# Side-chain requirements for a minibinder against a bacterial VOC domain

The site on this bacterial VOC domain-containing protein poses a problem of mixed chemistry. Its strands expose methionines and aromatic rings close to amides and hydroxyls, while the adjoining loops add arginines, a proline and a tryptophan. A binder has to cover the nonpolar surface while compensating any polar groups that it cuts off from water.

Target sequence: MRRIVPNIYSNDLEKSKGFYLDFLDMELAMDMGWVLTFVSKENPTAQISIFQNKDNAPLDNSTIFLSIEVSEIDSWHEKARQQKITIEYPITDEDWGVRRFFIKDPNGVTINLLSHLEG

Starting design, a helical minibinder of 90 residues: SKERIAEVKKAFEEAKAKFLKEAKKYIPEEVVEKIEELIDQGNFEKAQKELEKAIEKVPASEKEEAEELKKGVALLLAQDLTIWFLEQIQ

Predicted complex (target, then binder):
């Protein structure tokens, strides 16, 4: 296996741009109007594609979530607070060695932001 | 749809030509040809790794400009995955 790339349906591509560019600090590698692809600045092969949902039909993305590893997790948490993003799970040091918190993207996908704790 | 597949395929060929033209400004032609072969094989991970190695050898005065080449490979990968996805749900 060389890569896995999530494909997420969206009813609001502009809100997705705001989240993935302005909050997650990703780059917009492709914009075809009906599909957007965001990439990690550190690793451009780490990509997320957002597809315009047909006719803005109802979406249920609540049963899937993404784990996104970041450095400086407390800076990300403060950024989420400053941007008034709802924290779905409070920043926590977990017994298995990560510090994490949960938010949602504009499409209802849960985002698990995490860093590994140093020993 | 077939129209969207054709749209992305055309964009891919245009982006590949643009990438190769820009890469030749900073990267030895033999290395660019190797990267092109990897792209044609769909091995974008290795193409990106080869490009990164080549950029490290670029003179400091050109390094910022050469770093933009990474966006070209990322775009090609995004287009390739989108084509593949559309072909599967057709």
């Amino acid at each position: 296996m060389r890569r896995i790339v999530p494909n997420i349906y969206s009813n609001d591509l502009e809100k997705s741009k705001g989240f993935y560019l302005d909050f997650l600090d990703m780059e917009l590698a492709m914009d075809m109007g009906w599909v957007l692809t965001f990439v990690s600045k550190e690793n451009p092969t780490a990509q997320i594609s957002i597809f315009q949902n047909k006719d803005n039909a109802p979406l249920d993305n609540s049963t899937i979530f993404l784990s996104i590893e970041v450095s400086e997790i407390d800076s990300w948490h403060e950024k989420a607070r400053q941007q008034k993003i709802t924290i779905e799970y409070p920043i926590t040091d977990e017994d298995w060695g990560v510090r994490r918190f949960f938010i949602k993207d504009p499409n209802g996908v849960t985002i698990n932001l995490l860093s590994h704790l140093e020993g | 749809s077939k129209e969207r597949i054709a749209e992305v395929k055309k964009a891919f060929e245009e982006a590949k030509a643009k990438f190769l033209k820009e890469a030749k400004k900073y990267i030895p032609e033999e290395v660019v040809e190797k990267i092109e072969e990897l792209i044609d094989q769909g091995n974008f991970e290795k193409a990106q790794k080869e490009l990164e190695k080549a950029i490290e050898k670029v003179p400091a005065s050109e390094k910022e400009e050469a770093e933009e080449l990474k966006k070209g490979v990322a775009l090609l990968l995004a287009q390739d995955l989108t084509i593949w996805f559309l072909e599967q749900i057709q």

All structures and rankings here came from computation, and no affinity was measured. Each candidate carried a substitution in the baseline, the best design up to that point, and was compared with it.

## 1. Q48F

In helix 3 of the binder, Q48 lay against target T45. With phenylalanine in its place, predicted affinity was much higher, and the candidate became the baseline. The ring touched both P44 and T45 in the target loop, and binder Q41 gained a backbone hydrogen bond to target R2. A nonpolar side chain probably suited the proline ring better than an amide did.

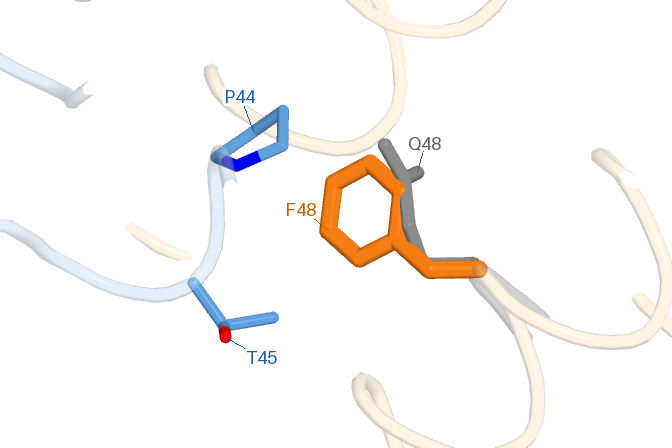
Q48F, with the old side chain in gray, the new one in orange, and target P44 and T45 in blue. Dashes in these pictures mark polar contacts in a single prediction; the description keeps to bonds found in a majority of the models.

## 2. L77N

Asparagine replaced L77, a helix 4 residue nestled among target R3, T45 and Q47. The candidate scored below the baseline and was set aside. N77 hydrogen-bonded to target R3 and Q47, but binder G42 lost its backbone bonds to target R2 and R3. The new polar contacts apparently did not repay the loss of those bonds and of leucine's packing.

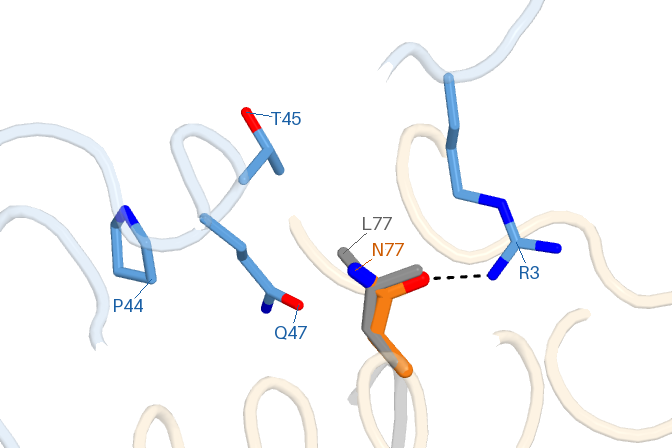
L77N amid target R3, P44, T45 and Q47.

## 3. F48L

Binder F48, which covered target P44 and T45, was changed to leucine. This version ranked higher, so L48 was carried forward. Leucine kept the contact with P44 but not with T45, and binder A78 gained a backbone hydrogen bond to target Q47. The smaller hydrophobic group may have let the neighboring helix settle more favorably.

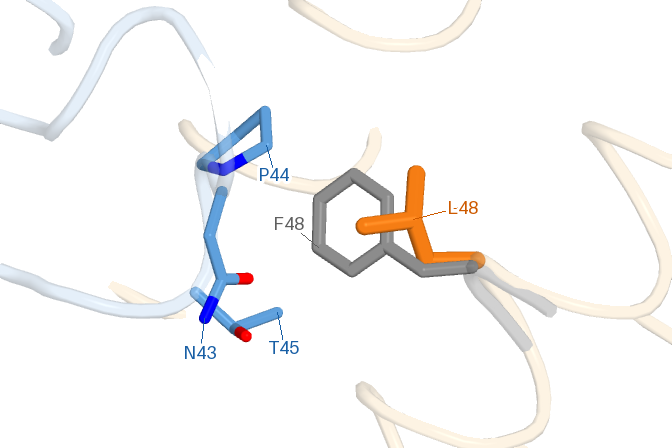
F48L beside target N43, P44 and T45.

## 4. L77T

The binder leucine touching target R3, T45 and Q47 was exchanged for threonine. Predicted affinity was far lower, and L77 stayed. T77 reached only Q47, while target R3 lost its backbone hydrogen bond with binder G42 and its salt bridge with binder E45. The short, β-branched side chain probably left this region underfilled.

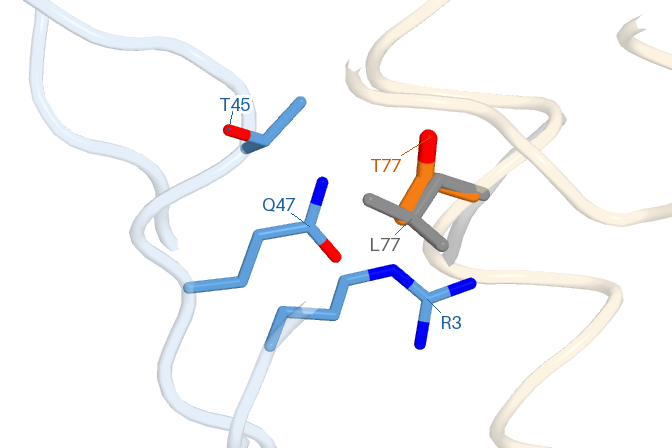
L77T with target R3, T45 and Q47.

## 5. L77Y

Tyrosine took the place of binder L77 against target R3, T45 and Q47. The candidate ranked far lower and was dropped. No reliable model of the complex emerged, so its contacts could not be read. The ring may have been too bulky for a space that accommodated leucine.

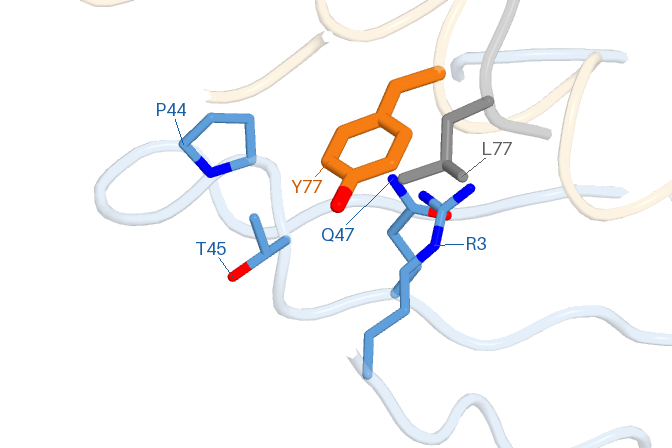
L77Y and target R3, P44, T45 and Q47.

## 6. A74H

Binder A74, in helix 4, made a backbone hydrogen bond to target Q47. Histidine here was expected to reduce affinity greatly and was not kept. The binder could not be placed on the target with confidence. Where the backbone approaches so closely, an imidazole ring plausibly had too little room.

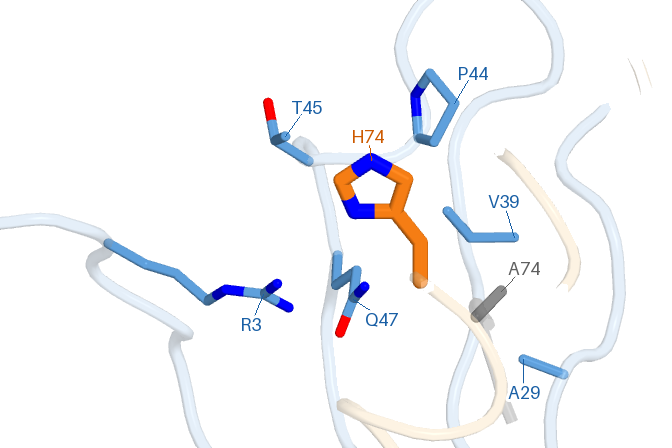
A74H near target A29, V39, P44 and Q47.

## 7. R4Y

In helix 1, binder R4 rested on target W34 and was replaced by tyrosine. The result scored far below the baseline, which retained arginine. Y4 still touched W34 and nothing changed elsewhere, so the contacts did not explain the drop.

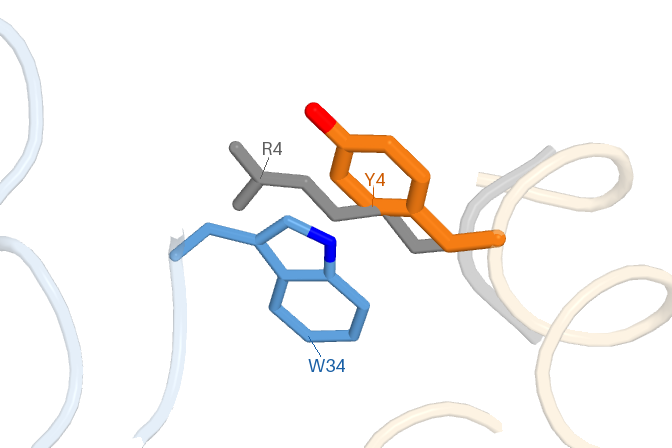
R4Y next to target W34.

## 8. A74R

Arginine was substituted for binder A74, whose backbone bonded to target Q47. Predicted affinity was much lower, and alanine remained. As with histidine, the placement of the binder was uncertain. Crowding was again a reasonable guess, despite arginine's flexibility.

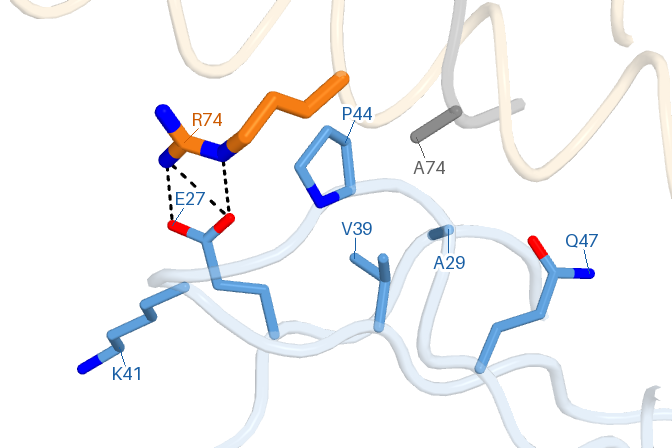
A74R with target E27, A29, V39, K41, P44 and Q47.

## 9. L81N

L81, on binder helix 4, touched target R3 and V5 before its change to asparagine. The substitution was expected to enhance affinity and joined the baseline. N81 stayed against V5 and formed a hydrogen bond to target N7. Binder E45 also gained packing against target R3, as did binder L48 against target T45. The amide seems to have suited a boundary between nonpolar and polar surface, engaging N7 in a way that leucine could not.

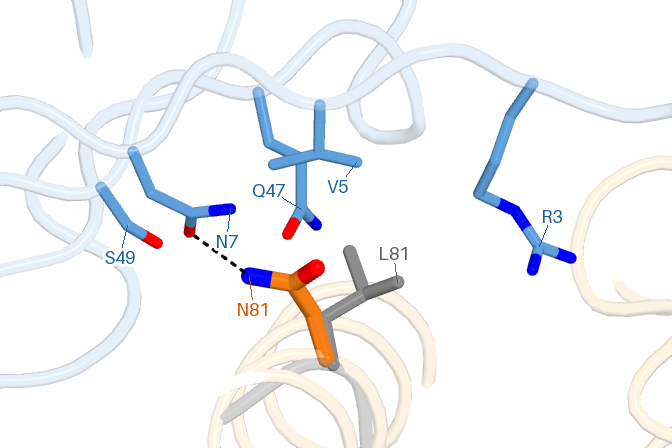
L81N facing target R3, V5, N7, Q47 and S49.

## 10. I89M

Near the end of binder helix 4, I89 only grazed target Y9. Methionine there left predicted affinity essentially unchanged, and isoleucine was retained. M89 made equally little contact, suggesting that this position contributed little with either residue.

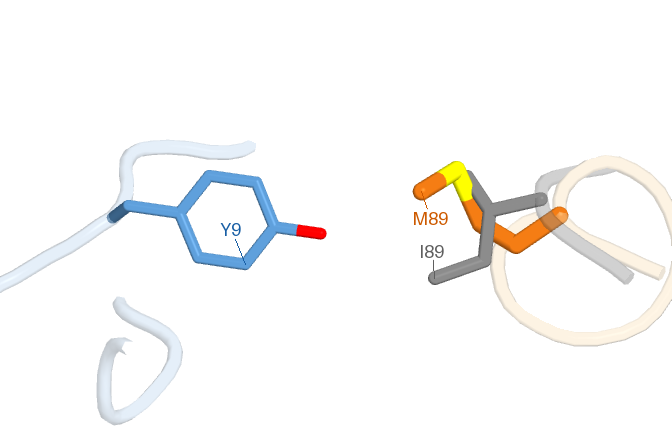
I89M near target Y9.

## 11. F44W

Binder F44, in helix 3, had marginal contact with target R3 and T45. Its tryptophan variant ranked lower and was not adopted. W44 brushed only R3. That target arginine gained polar bonds to binder D80 and N81 but lost its backbone bond with G42 and its packing with E45. The larger ring may have disturbed the way the adjacent binder loop met the target.

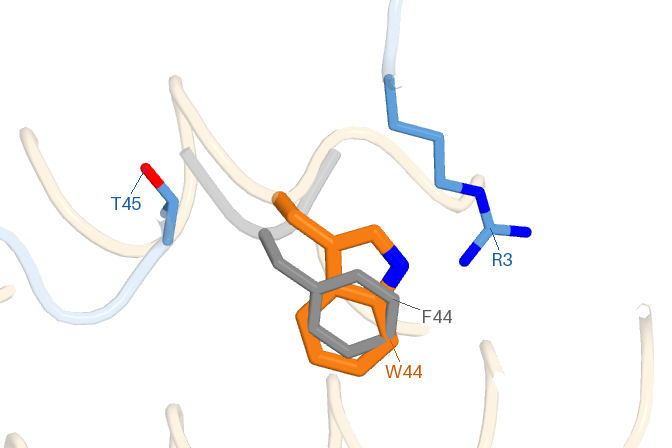
F44W alongside target R3 and T45.

## 12. A74S

Serine added a hydroxyl to binder A74, beside its backbone bond to target Q47. The candidate scored far below the baseline and was discarded. S74 kept that bond and added another to the backbone of target P44. However, binder E45 lost its salt bridge and packing with target R3, and binder G42 lost its bond to target R2. Together with the histidine and arginine results, this suggested a fit so close that even a small addition shifted the interface.

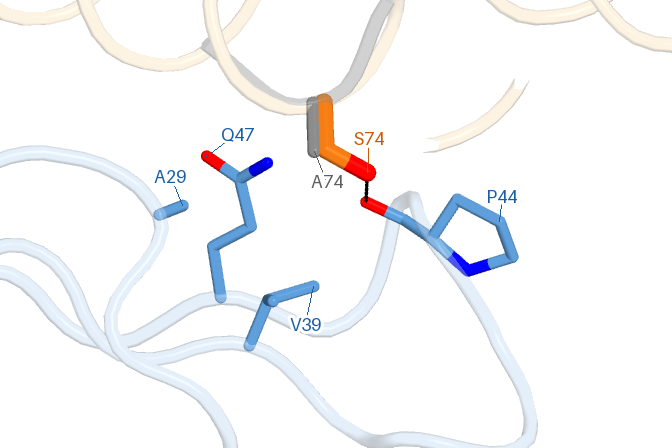
A74S among target A29, V39, P44 and Q47.

## 13. L75F

L75 of binder helix 4, which sat against target M30, became phenylalanine. A large reduction in affinity was predicted, so leucine stayed. F75 reached target A29 as well as M30, and further contacts appeared elsewhere, although binder L48 parted from target T45. The ring may have displaced the binder, but the contacts did not clearly account for so large a loss.

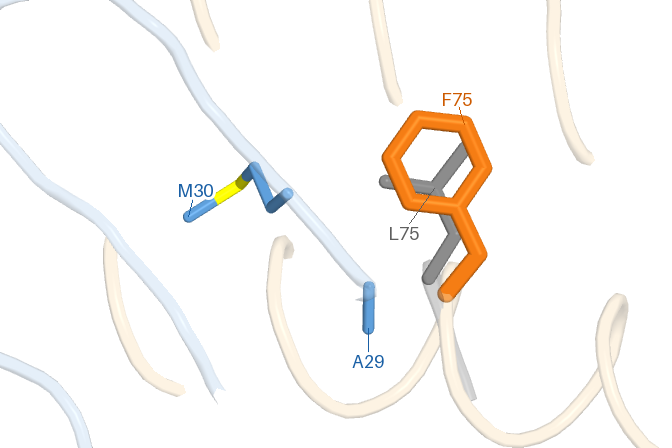
L75F by target A29 and M30.

## 14. N43Y

The binder's N43, in the loop before helix 3, touched target R2. With tyrosine at this position the design ranked lower, and the baseline stood. Y43 still met R2, but binder G42 lost its backbone bonds to target R2 and R3. Asparagine readily adopts turn conformations and may have supported the loop shape that those bonds needed.

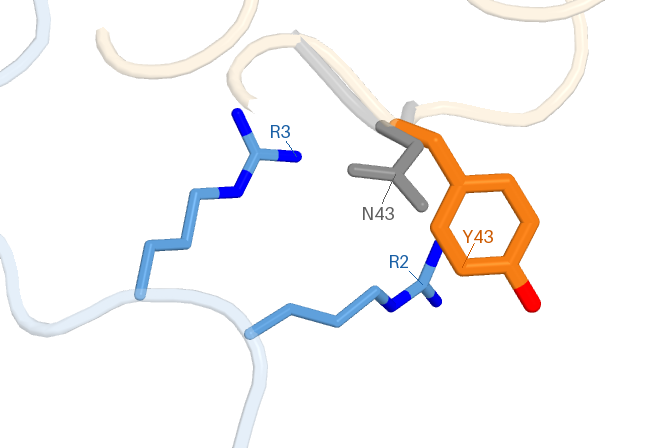
Binder substitution N43Y with target R2 and R3.

## 15. V8F

Phenylalanine replaced V8, which met target M32 and W34 from binder helix 1. Predicted affinity was much lower, and the substitution was rejected. F8 extended its reach to target M30, while binder E7 lost contact with target M32 and binder T82 with target W34. The added bulk probably pushed its neighbors off the hydrophobic patch.

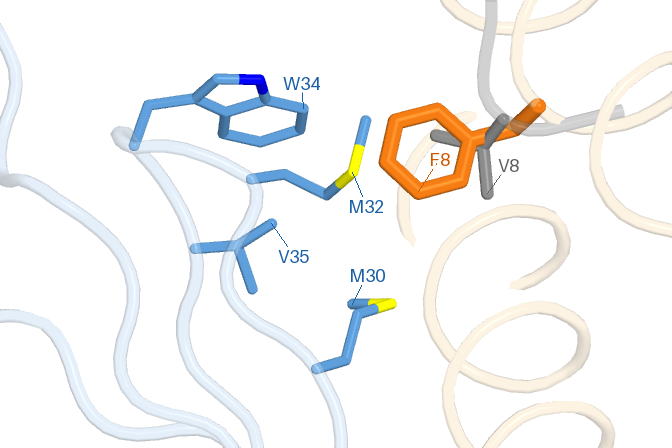
V8F with target M30, M32, W34 and V35.

## 16. F44M

Binder F44, at the fringe of target R3 and T45, was changed to methionine. This candidate scored below the baseline and went no further. M44 only skimmed R3, and hydrogen bonds were lost between binder Q41 and target R2 and between binder N81 and target N7. Since tryptophan also ranked lower, phenylalanine's shape may have helped position the surrounding binder residues.

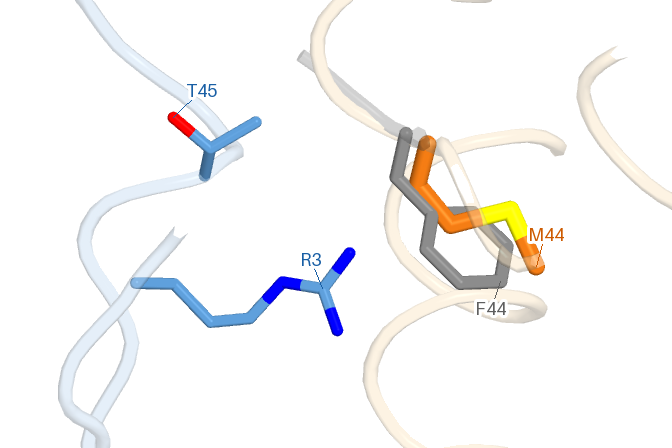
F44M near target R3 and T45.

## 17. L48M

Methionine was tried in place of binder L48, which contacted target P44 and T45. The two designs ranked about level, and leucine was kept. M48 touched the same residues, consistent with a position that accepted either medium-sized nonpolar side chain.

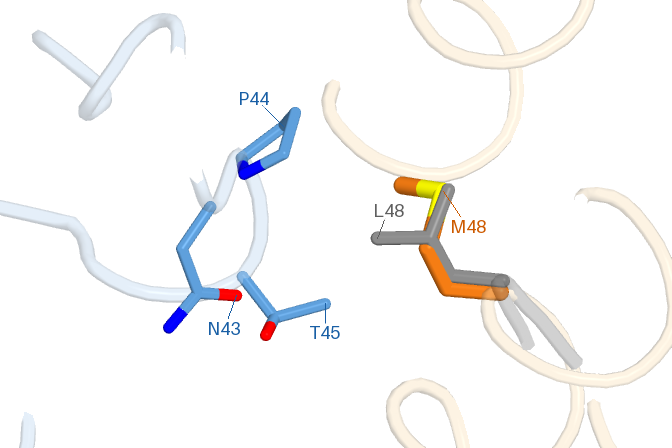
L48M along target N43, P44 and T45.

## 18. E7D

E7, on binder helix 1, leaned on target M32 and was shortened to aspartate. Predicted affinity hardly moved, so the baseline kept glutamate. D7 had no consistent contact with the target, while binder A74 gained one with target P44. The contact with M32 was probably a minor contributor.

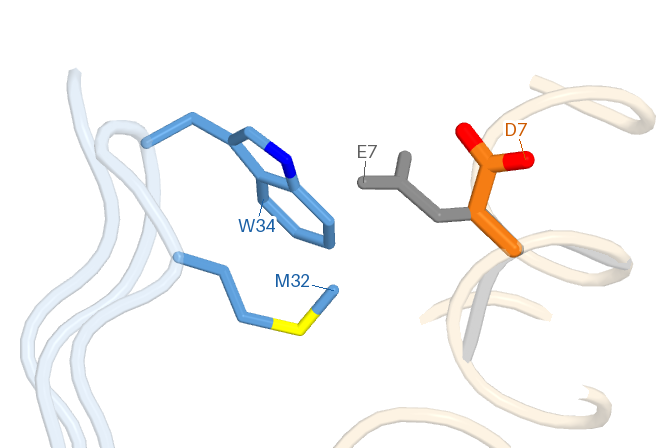
E7D with target M32 and W34.

## 19. F85D

Aspartate replaced F85, whose ring spanned target N7, Y9 and F51 from binder helix 4. The substitution was expected to reduce affinity and was not retained. D85 hydrogen-bonded to N7 but left both aromatic residues, and binder N81 lost its own bond to N7. In effect, the design appeared to give up aromatic packing for a hydrogen-bond partner it already had.

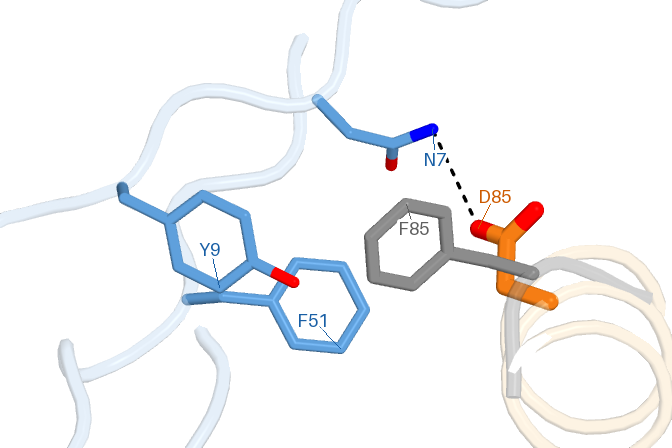
F85D opposite target N7, Y9 and F51.

## The best design

Candidate 9, which differed from the start by Q48L/L81N, was the best overall. It ranked far higher than the starting design, and its interface was predicted with confidence.

Final sequence: SKERIAEVKKAFEEAKAKFLKEAKKYIPEEVVEKIEELIDQGNFEKALKELEKAIEKVPASEKEEAEELKKGVALLLAQDNTIWFLEQIQ

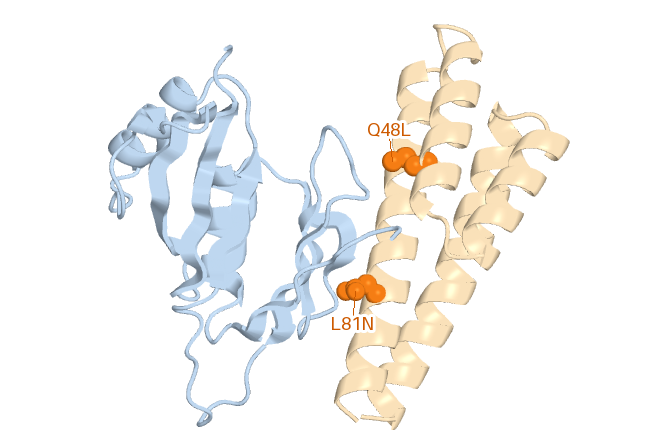
The final complex, with the target in pale blue, the binder in pale orange, and the side chains changed by Q48L/L81N as orange spheres.

## What this target wants from a binder

Binder helix 4 carried most of the modelled interface. Its L75, A78 and Q79 covered target M30, while T82, F85 and L86 met the target's aromatic residues, with R4 and V8 of helix 1 joining them at target W34. Binder Q41, G42 and E45 held target R2 and R3 through backbone hydrogen bonds and a salt bridge.

On the binder, the predictions favored leucine or methionine at 48 against target P44, and asparagine at 81 within reach of target N7. Among the residues tried, they preferred the small alanine at 74, compact valine at 8, aliphatic leucine at 75 and 77, and aromatic phenylalanine at 85. They also favored keeping binder R4, N43 and F44, whereas positions 7 and 89 tolerated conservative substitutions.

The predictions argued against added bulk at binder positions 8, 74, 75 and 77, and against short polar residues at 77 or 85. A new contact alone was a poor guide, because several candidates gained one while losing others and ranked lower. The favored polar substitution added a hydrogen bond while preserving the bonds to target R2, R3 and Q47.